The target is a DUF7674 family protein from Proteiniphilum, or possibly one domain of it: MKPRLDQYFKRWIPEAYSYDITNKEIDKEVEDYKILHYLGWFCAKHFGELKASEILKMITSLYESEDLFIQNAIENEFLTVLTFNLGVDNLIEIIKTLPQDLQTVYIKVLLEITKEKKI

The starting design is a 67-residue minibinder: MKMTFEEVVAAFKEIMKNPGNREAIIEVLERGLEGFKKGPYAKKLLKENPEGFELYFKAMKEALENQ

Computed backbone of the complex, before any changes:
């Protein structure tokens, strides 16, 4: 079963799903990466607010679906963009604020680990 | 506000009270800086805050060794 990001997020961030390109179809995998990139920025902008906390819970649920493409996209786009917009000086606060199941993933992905991921 | 080395060590000790986090930190330390330097995330993080990143690596090691 493959999770669909639009079912989770289109209502929350409809502006990220606006395709104002009339001559090209966007690849589904590229769309998912762009959505997760946007969400990382959005959660950094609203860090500590209820809306960001709810998005983090949805990201955790998507990660737990164990779809390898979605897990890789969360690691490479969402968590990275979140970290860089909040700043690496804030790593401790970021870890402590993440949902518990996502904290372990964050530590492995962003602090030291080169991932060998293939879809 | 920046944290002192001792504050960062104490923070990692608290984080490691979660067994999953402790295992992840052990895996990070076992892979060392060589595995880290090959990843695209490390390249950007080291460029943005090279001293802070090494401080965190040392603090995780200290926190694990002095539990």

The site is largely helical. The target offers hydrophobic side chains at F84, V88, L91, I92, I95, I107, L110 and L111, with polar partners at D89, Q103, T104 and K108. Every structure and outcome here is computed, and no affinity has been measured. Each mutant is made from, and compared with, the best design so far, called the current lead.

The short version for N18H, V28E, F36Y and Y56W together: binding is predicted to be far worse. In the starting design, these positions meet target Q100, I107, L111 and the D89/L91 region, respectively. The mutant cannot be placed reliably, so its contacts are unknown. Putting a charge beside target I107 is one plausible cost.

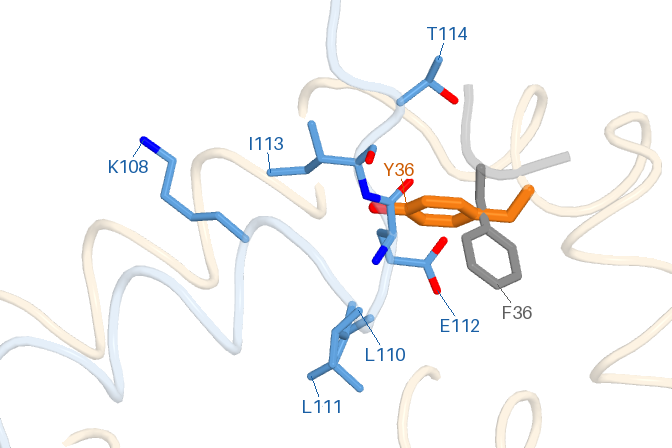
F36Y near target L110, L111 and I113, with the mutant laid onto the earlier pose; in close-ups the old side chain is gray, the new one orange and the target's residues blue. Each close-up shows one of several predicted models, with close polar atoms joined by dashes; only those that persist from model to model count as bonds in the text.

The binder bearing N18L and Y56W is predicted to engage the target less tightly than the current lead does. L18 keeps the contact with target Q100. In helix 5, W56 lies against target L91 and L110 but lacks tyrosine's hydrogen bond to the D89 backbone. The larger ring may not repay that loss, although N18L could also contribute.

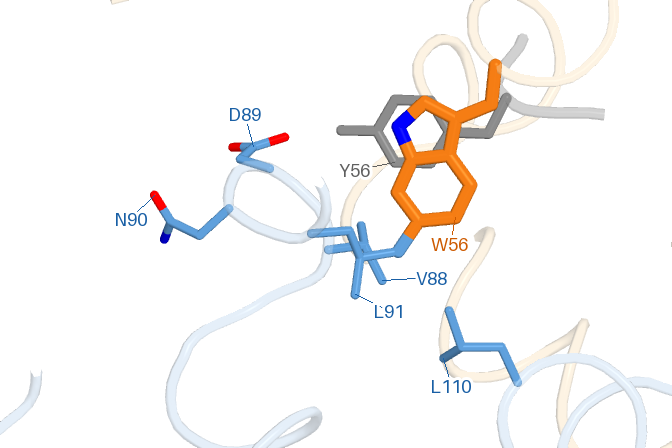
Y56W beside target D89, L91 and L110.

Engineered into the current lead, V8K and P40K tighten predicted binding. In helix 1, V8 only grazes target I92, whereas K8 rests against it, presumably through its long hydrocarbon stem. In helix 4, P40 has no lasting contact, but K40 hydrogen-bonds to target N76 and makes a backbone-to-backbone bond with E112. Unlike proline, lysine has a backbone NH to donate. Binder Y56 also gains target I92. The pair is carried forward.

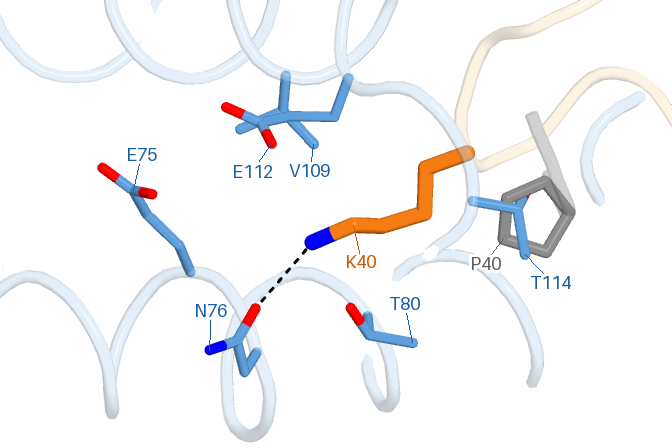
P40K near target N76 and E112, with the old binder laid onto the new pose.

Carrying N21T and K38F, the binder is severely impaired in predicted binding and has no dependable pose. In the lead, N21 of helix 2 hydrogen-bonds to target Q103 and T104 and touches I107, while K38 of helix 3 meets target I113 and the T114 backbone. Threonine is shorter than asparagine and probably cannot reproduce its network, but the substitutions are not tested separately.

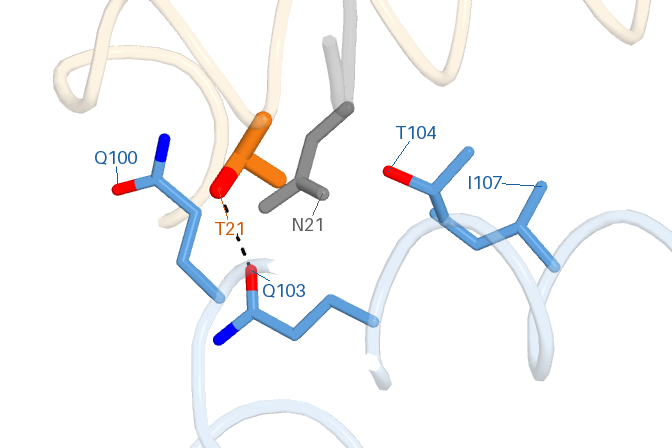
N21T beside target Q103, T104 and I107.

As far as predicted binding goes, the set F12L, E14D, F36W and G39M is detrimental. L12 still meets target I92, and positions 14 and 36 make no steady contact before or after. M39 settles against target T114, which glycine only brushes, while binder N18 loses target Q100. These small changes do not single out a cause.

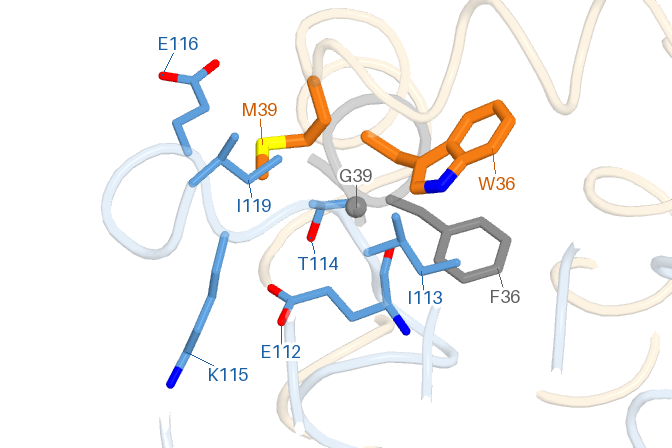
G39M and F36W near target I113, T114 and K115, with the old binder laid onto the new pose.

What I15M, G20L, G39Q and K44W do to predicted binding is reduce it sharply, leaving no trustworthy pose. In the lead, I15 sits against target I95 and K96, and K44 against F84. G20 skims target T104, and G39 skims L111, E112 and T114. Large side chains in place of these glycines may crowd the interface or strain the binder's backbone.

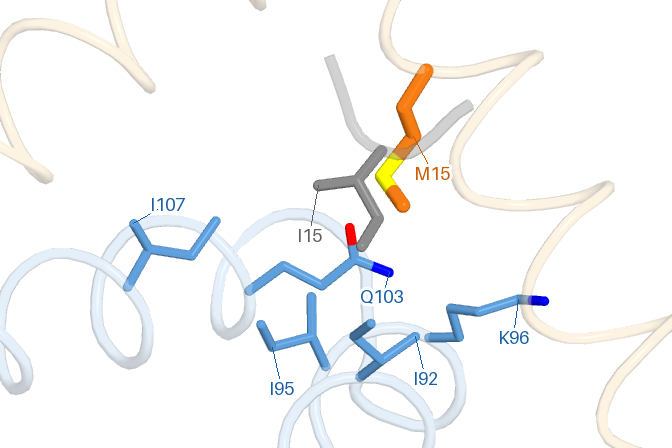
I15M near target I92, I95 and K96, with the mutant laid onto the earlier pose.

The short version for M3F with G20S: likely worse binding. F3, in the N-terminal loop, meets target I92 just as methionine does, and S20 makes fuller contact with target T104 than glycine. The contacts do not explain the decline.

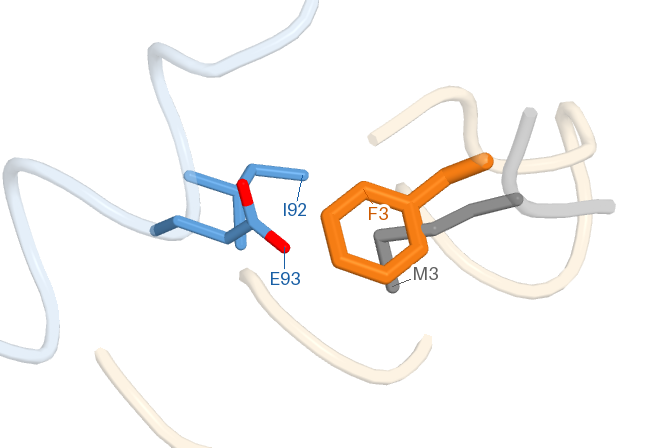
M3F beside target I92 and E93.

The binder bearing V28I is expected to engage the target more tightly than the current lead does. Both valine and isoleucine at this helix 2 position touch target L111, and binder R31 now hydrogen-bonds to that leucine's backbone. The extra methylene may improve the hydrophobic fit and help seat the helix. V28I joins the lead.

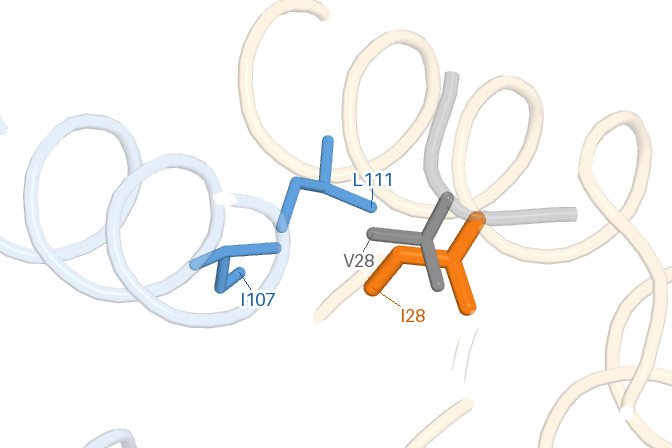
V28I beside target I107 and L111.

Engineered into the current lead, G39S and L46F greatly loosen predicted binding. In place of glycine's glancing contacts, loop residue S39 hydrogen-bonds to the backbone of target L110 and touches E112 and I113. Position 46 has no steady target contact with either side chain. Binder F36 gains target L110, binder Y41 and L45 gain target T83, and binder K44 loses target V88. The added contacts give no account of so large a drop.

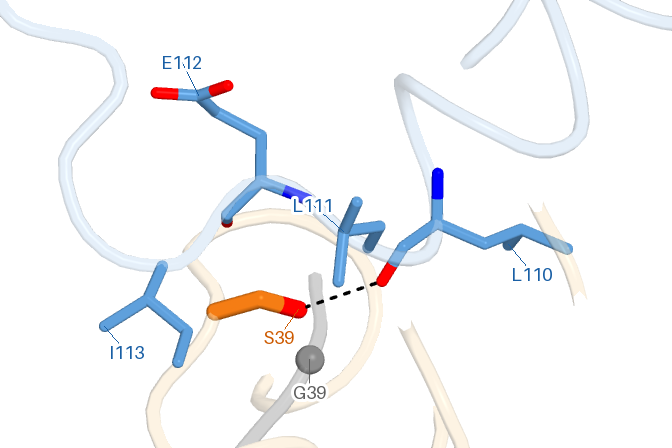
G39S beside target L110, E112 and I113.

Carrying A11S and R31Y, the binder is impaired in predicted binding. S11 keeps alanine's contact with target I92 and adds a hydrogen bond to K96. Y31 lies along target L111 and K115 but gives up arginine's bond to the L111 backbone. The pose shifts: binder L45 and F53 gain target F84 and V88, respectively, but binder K40 loses its bonds to target N76 and E112, and binder Y41 leaves target T80. The losses may outweigh the gains.

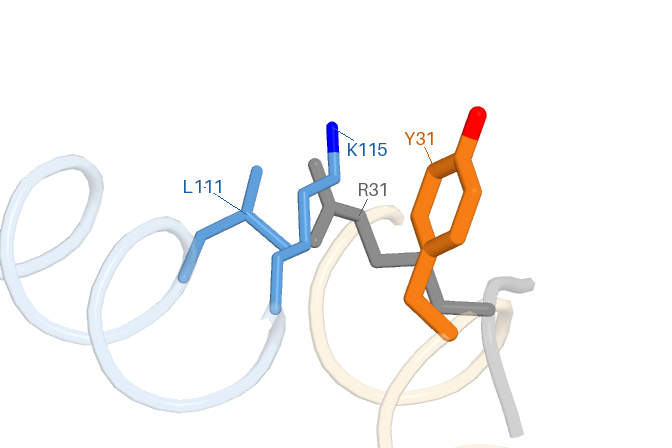
R31Y near target L111 and K115, with the old binder laid onto the new pose.

As far as predicted binding goes, A42F is strongly detrimental. Neither residue at this helix 4 position makes lasting contact with the target, yet the pose moves. Binder R31 and F36 reach target T114 and binder Y41 reaches target I113, while the hydrogen bonds of binder K40 and the contact with target T80 disappear. The ring seems to disturb the arrangement without finding a partner of its own.

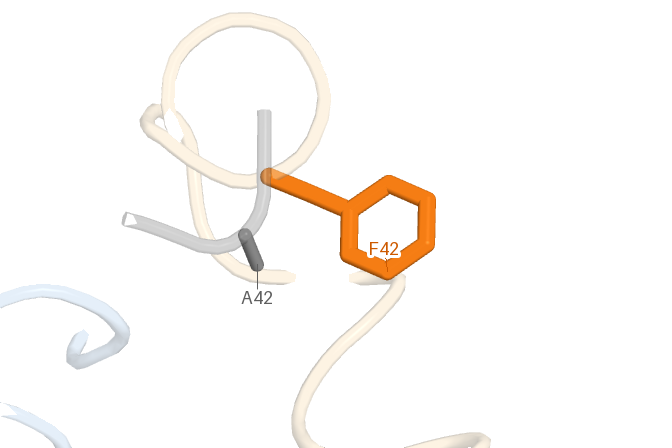
A42F, with the old binder laid onto the new pose and no target residue close enough to draw.

What A11S, R31Y, G39S and A42F together do to predicted binding is improve it. The pose shifts, and F42 now lies against target V88 and T114. S39 hydrogen-bonds to the T114 backbone, Y31 spans target L111, T114 and K115, and S11 bonds to target K96. Binder F36 gains target L111 and T114, while binder K40 trades its hydrogen bonds for contact with target E116, and binder Y41 again leaves target T80.

Each of these substitutions has already appeared in a mutant predicted to be weaker. Together they seem to support a new arrangement, with aromatic rings and a serine gathered around target T114. All four are carried forward.

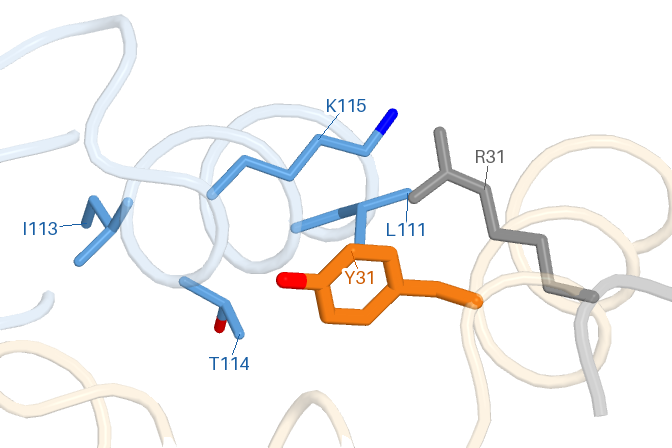
R31Y beside target L111, T114 and K115.

The short version for F12Q: likely much worse binding. Q12 in helix 1 still touches target I92, but now offers a polar amide to a hydrophobic partner. Binder S11 loses target I92, and binder F42 and L45 lose contacts with target V88. Gains elsewhere, including a bond from binder N49 to target D89, do not compensate. The phenyl ring probably supports both the interface and the binder's own core.

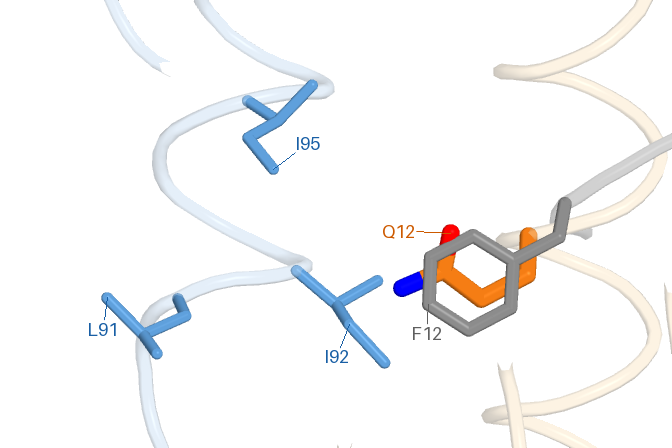
F12Q beside target L91, I92 and I95.

The binder bearing A24V, E27Y, F42M and L45D is predicted to engage the target far less tightly than the current lead does, and its placement is uncertain. In the lead, A24 fits against target I107 and K108, E27 brushes L111, F42 meets V88 and T114, and L45 covers T83, F84 and V88. Aspartate in that largely nonpolar patch is a likely culprit, since burying a charge is costly.

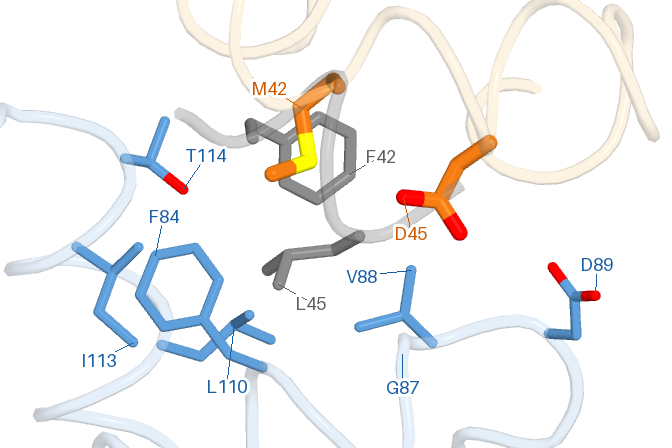
L45D and F42M near target F84, V88 and T114, with the mutant laid onto the earlier pose.

Engineered into the current lead, K8A and I25A markedly loosen predicted binding. A8 scarcely reaches target I92, and A25 in helix 2 scarcely reaches target I107, both well contacted by the longer side chains. As the pose shifts, binder S11 loses its bond to target K96, and binder Y41 and F42 leave target F84 and V88, though binder F53 gains V88. Alanine appears too small at one or both positions.

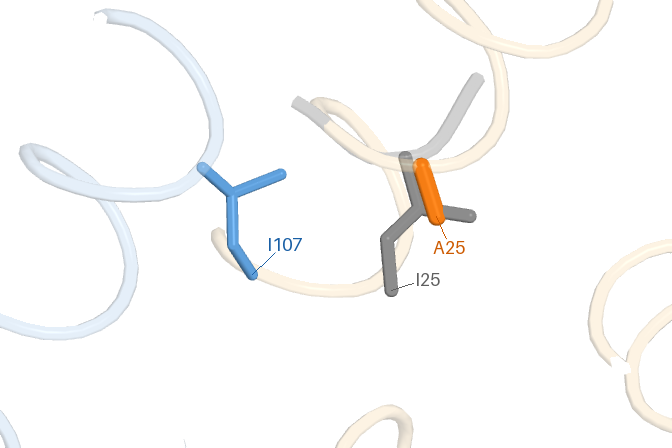
I25A beside target I107.

Carrying K8A, I28V, F36Y and K40P, the binder is greatly impaired in predicted binding. A8 again falls short of target I92, Y36 keeps T114 but loses L111, and P40 gives up E116. In this pose, either side chain at position 28 only grazes target I107 and L111. Binder F42 and L45 lose target V88, while binder N49 and F53 gain target D89 and V88. The decline may reflect several accumulated losses.

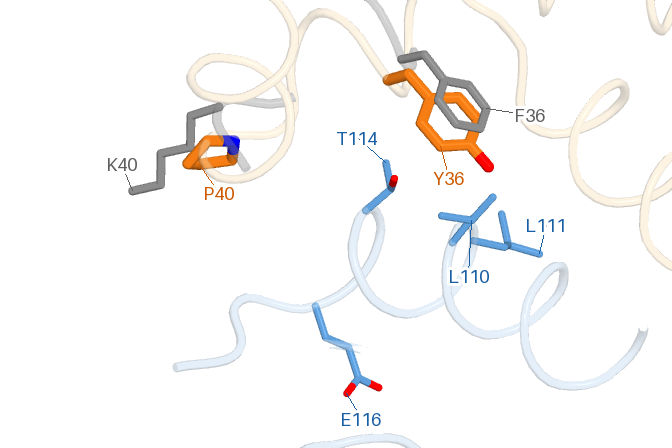
F36Y and K40P near target L111, T114 and E116.

As far as predicted binding goes, the set S11E, F36E, S39N and Y56F is highly detrimental. E11 forms a salt bridge with target K96, but E36 abandons L111 and T114, and N39 loses the T114 backbone bond. F56 reaches target I95 and L110 but, lacking a hydroxyl, loses the bonds to the D89 and L91 backbone. The pose shifts and binder Y31 loses target L111, T114 and K115. The salt bridge apparently cannot offset the breakup around T114.

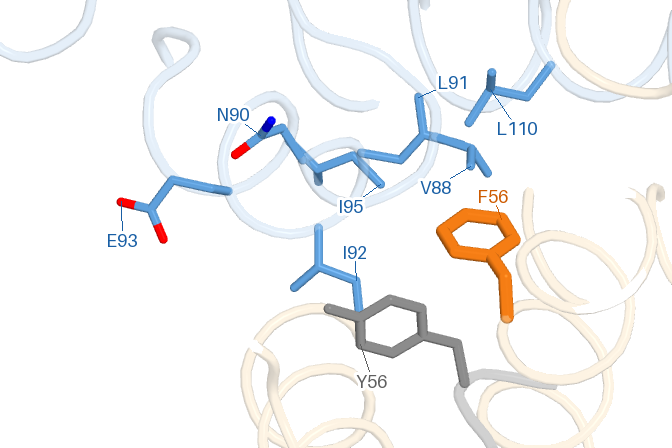
Y56F beside target D89, L91, I92 and I95.

The best design overall carries V8K, A11S, V28I, R31Y, G39S, P40K and A42F, and is predicted, with a confidently modelled interface, to bind far better than the start: MKMTFEEKVASFKEIMKNPGNREAIIEILEYGLEGFKKSKYFKKLLKENPEGFELYFKAMKEALENQ

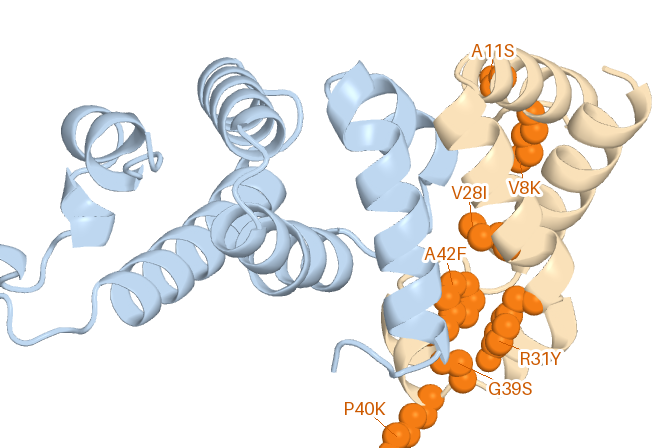
The whole final complex, with the target pale blue, the binder pale orange and the side chains that differ from the start as orange spheres.

The predictions favor a binder that covers this target's hydrophobic patches and hydrogen-bonds along their edges. Target I92 and I95 suit the hydrocarbon of binder M3, K8, F12 and I15, with S11 bonding to target K96. Target I107 is met by binder A24 and I25, beside the amide of N21 at target Q103 and T104. Isoleucine is preferred to valine at binder position 28, at least in the pose where it meets target L111.

Around target L111 and T114, the models favor aromatic rings at binder positions 31, 36 and 42 with serine at 39, the changes at 31, 39 and 42 helping only in combination, alongside S11. Binder Y41 and L45 supply nonpolar cover for target F84, binder K40 meets target E116, and binder Y56 offers both a ring and a hydroxyl to target D89 and L91.

The clearest things to avoid, by prediction, are glutamine at binder position 12 and phenylalanine at 42 without its partners. Mutants with several substitutions also caution against acidic residues at 28, 36 or 45, alanine at 8 or 25, and replacing N21 or Y56.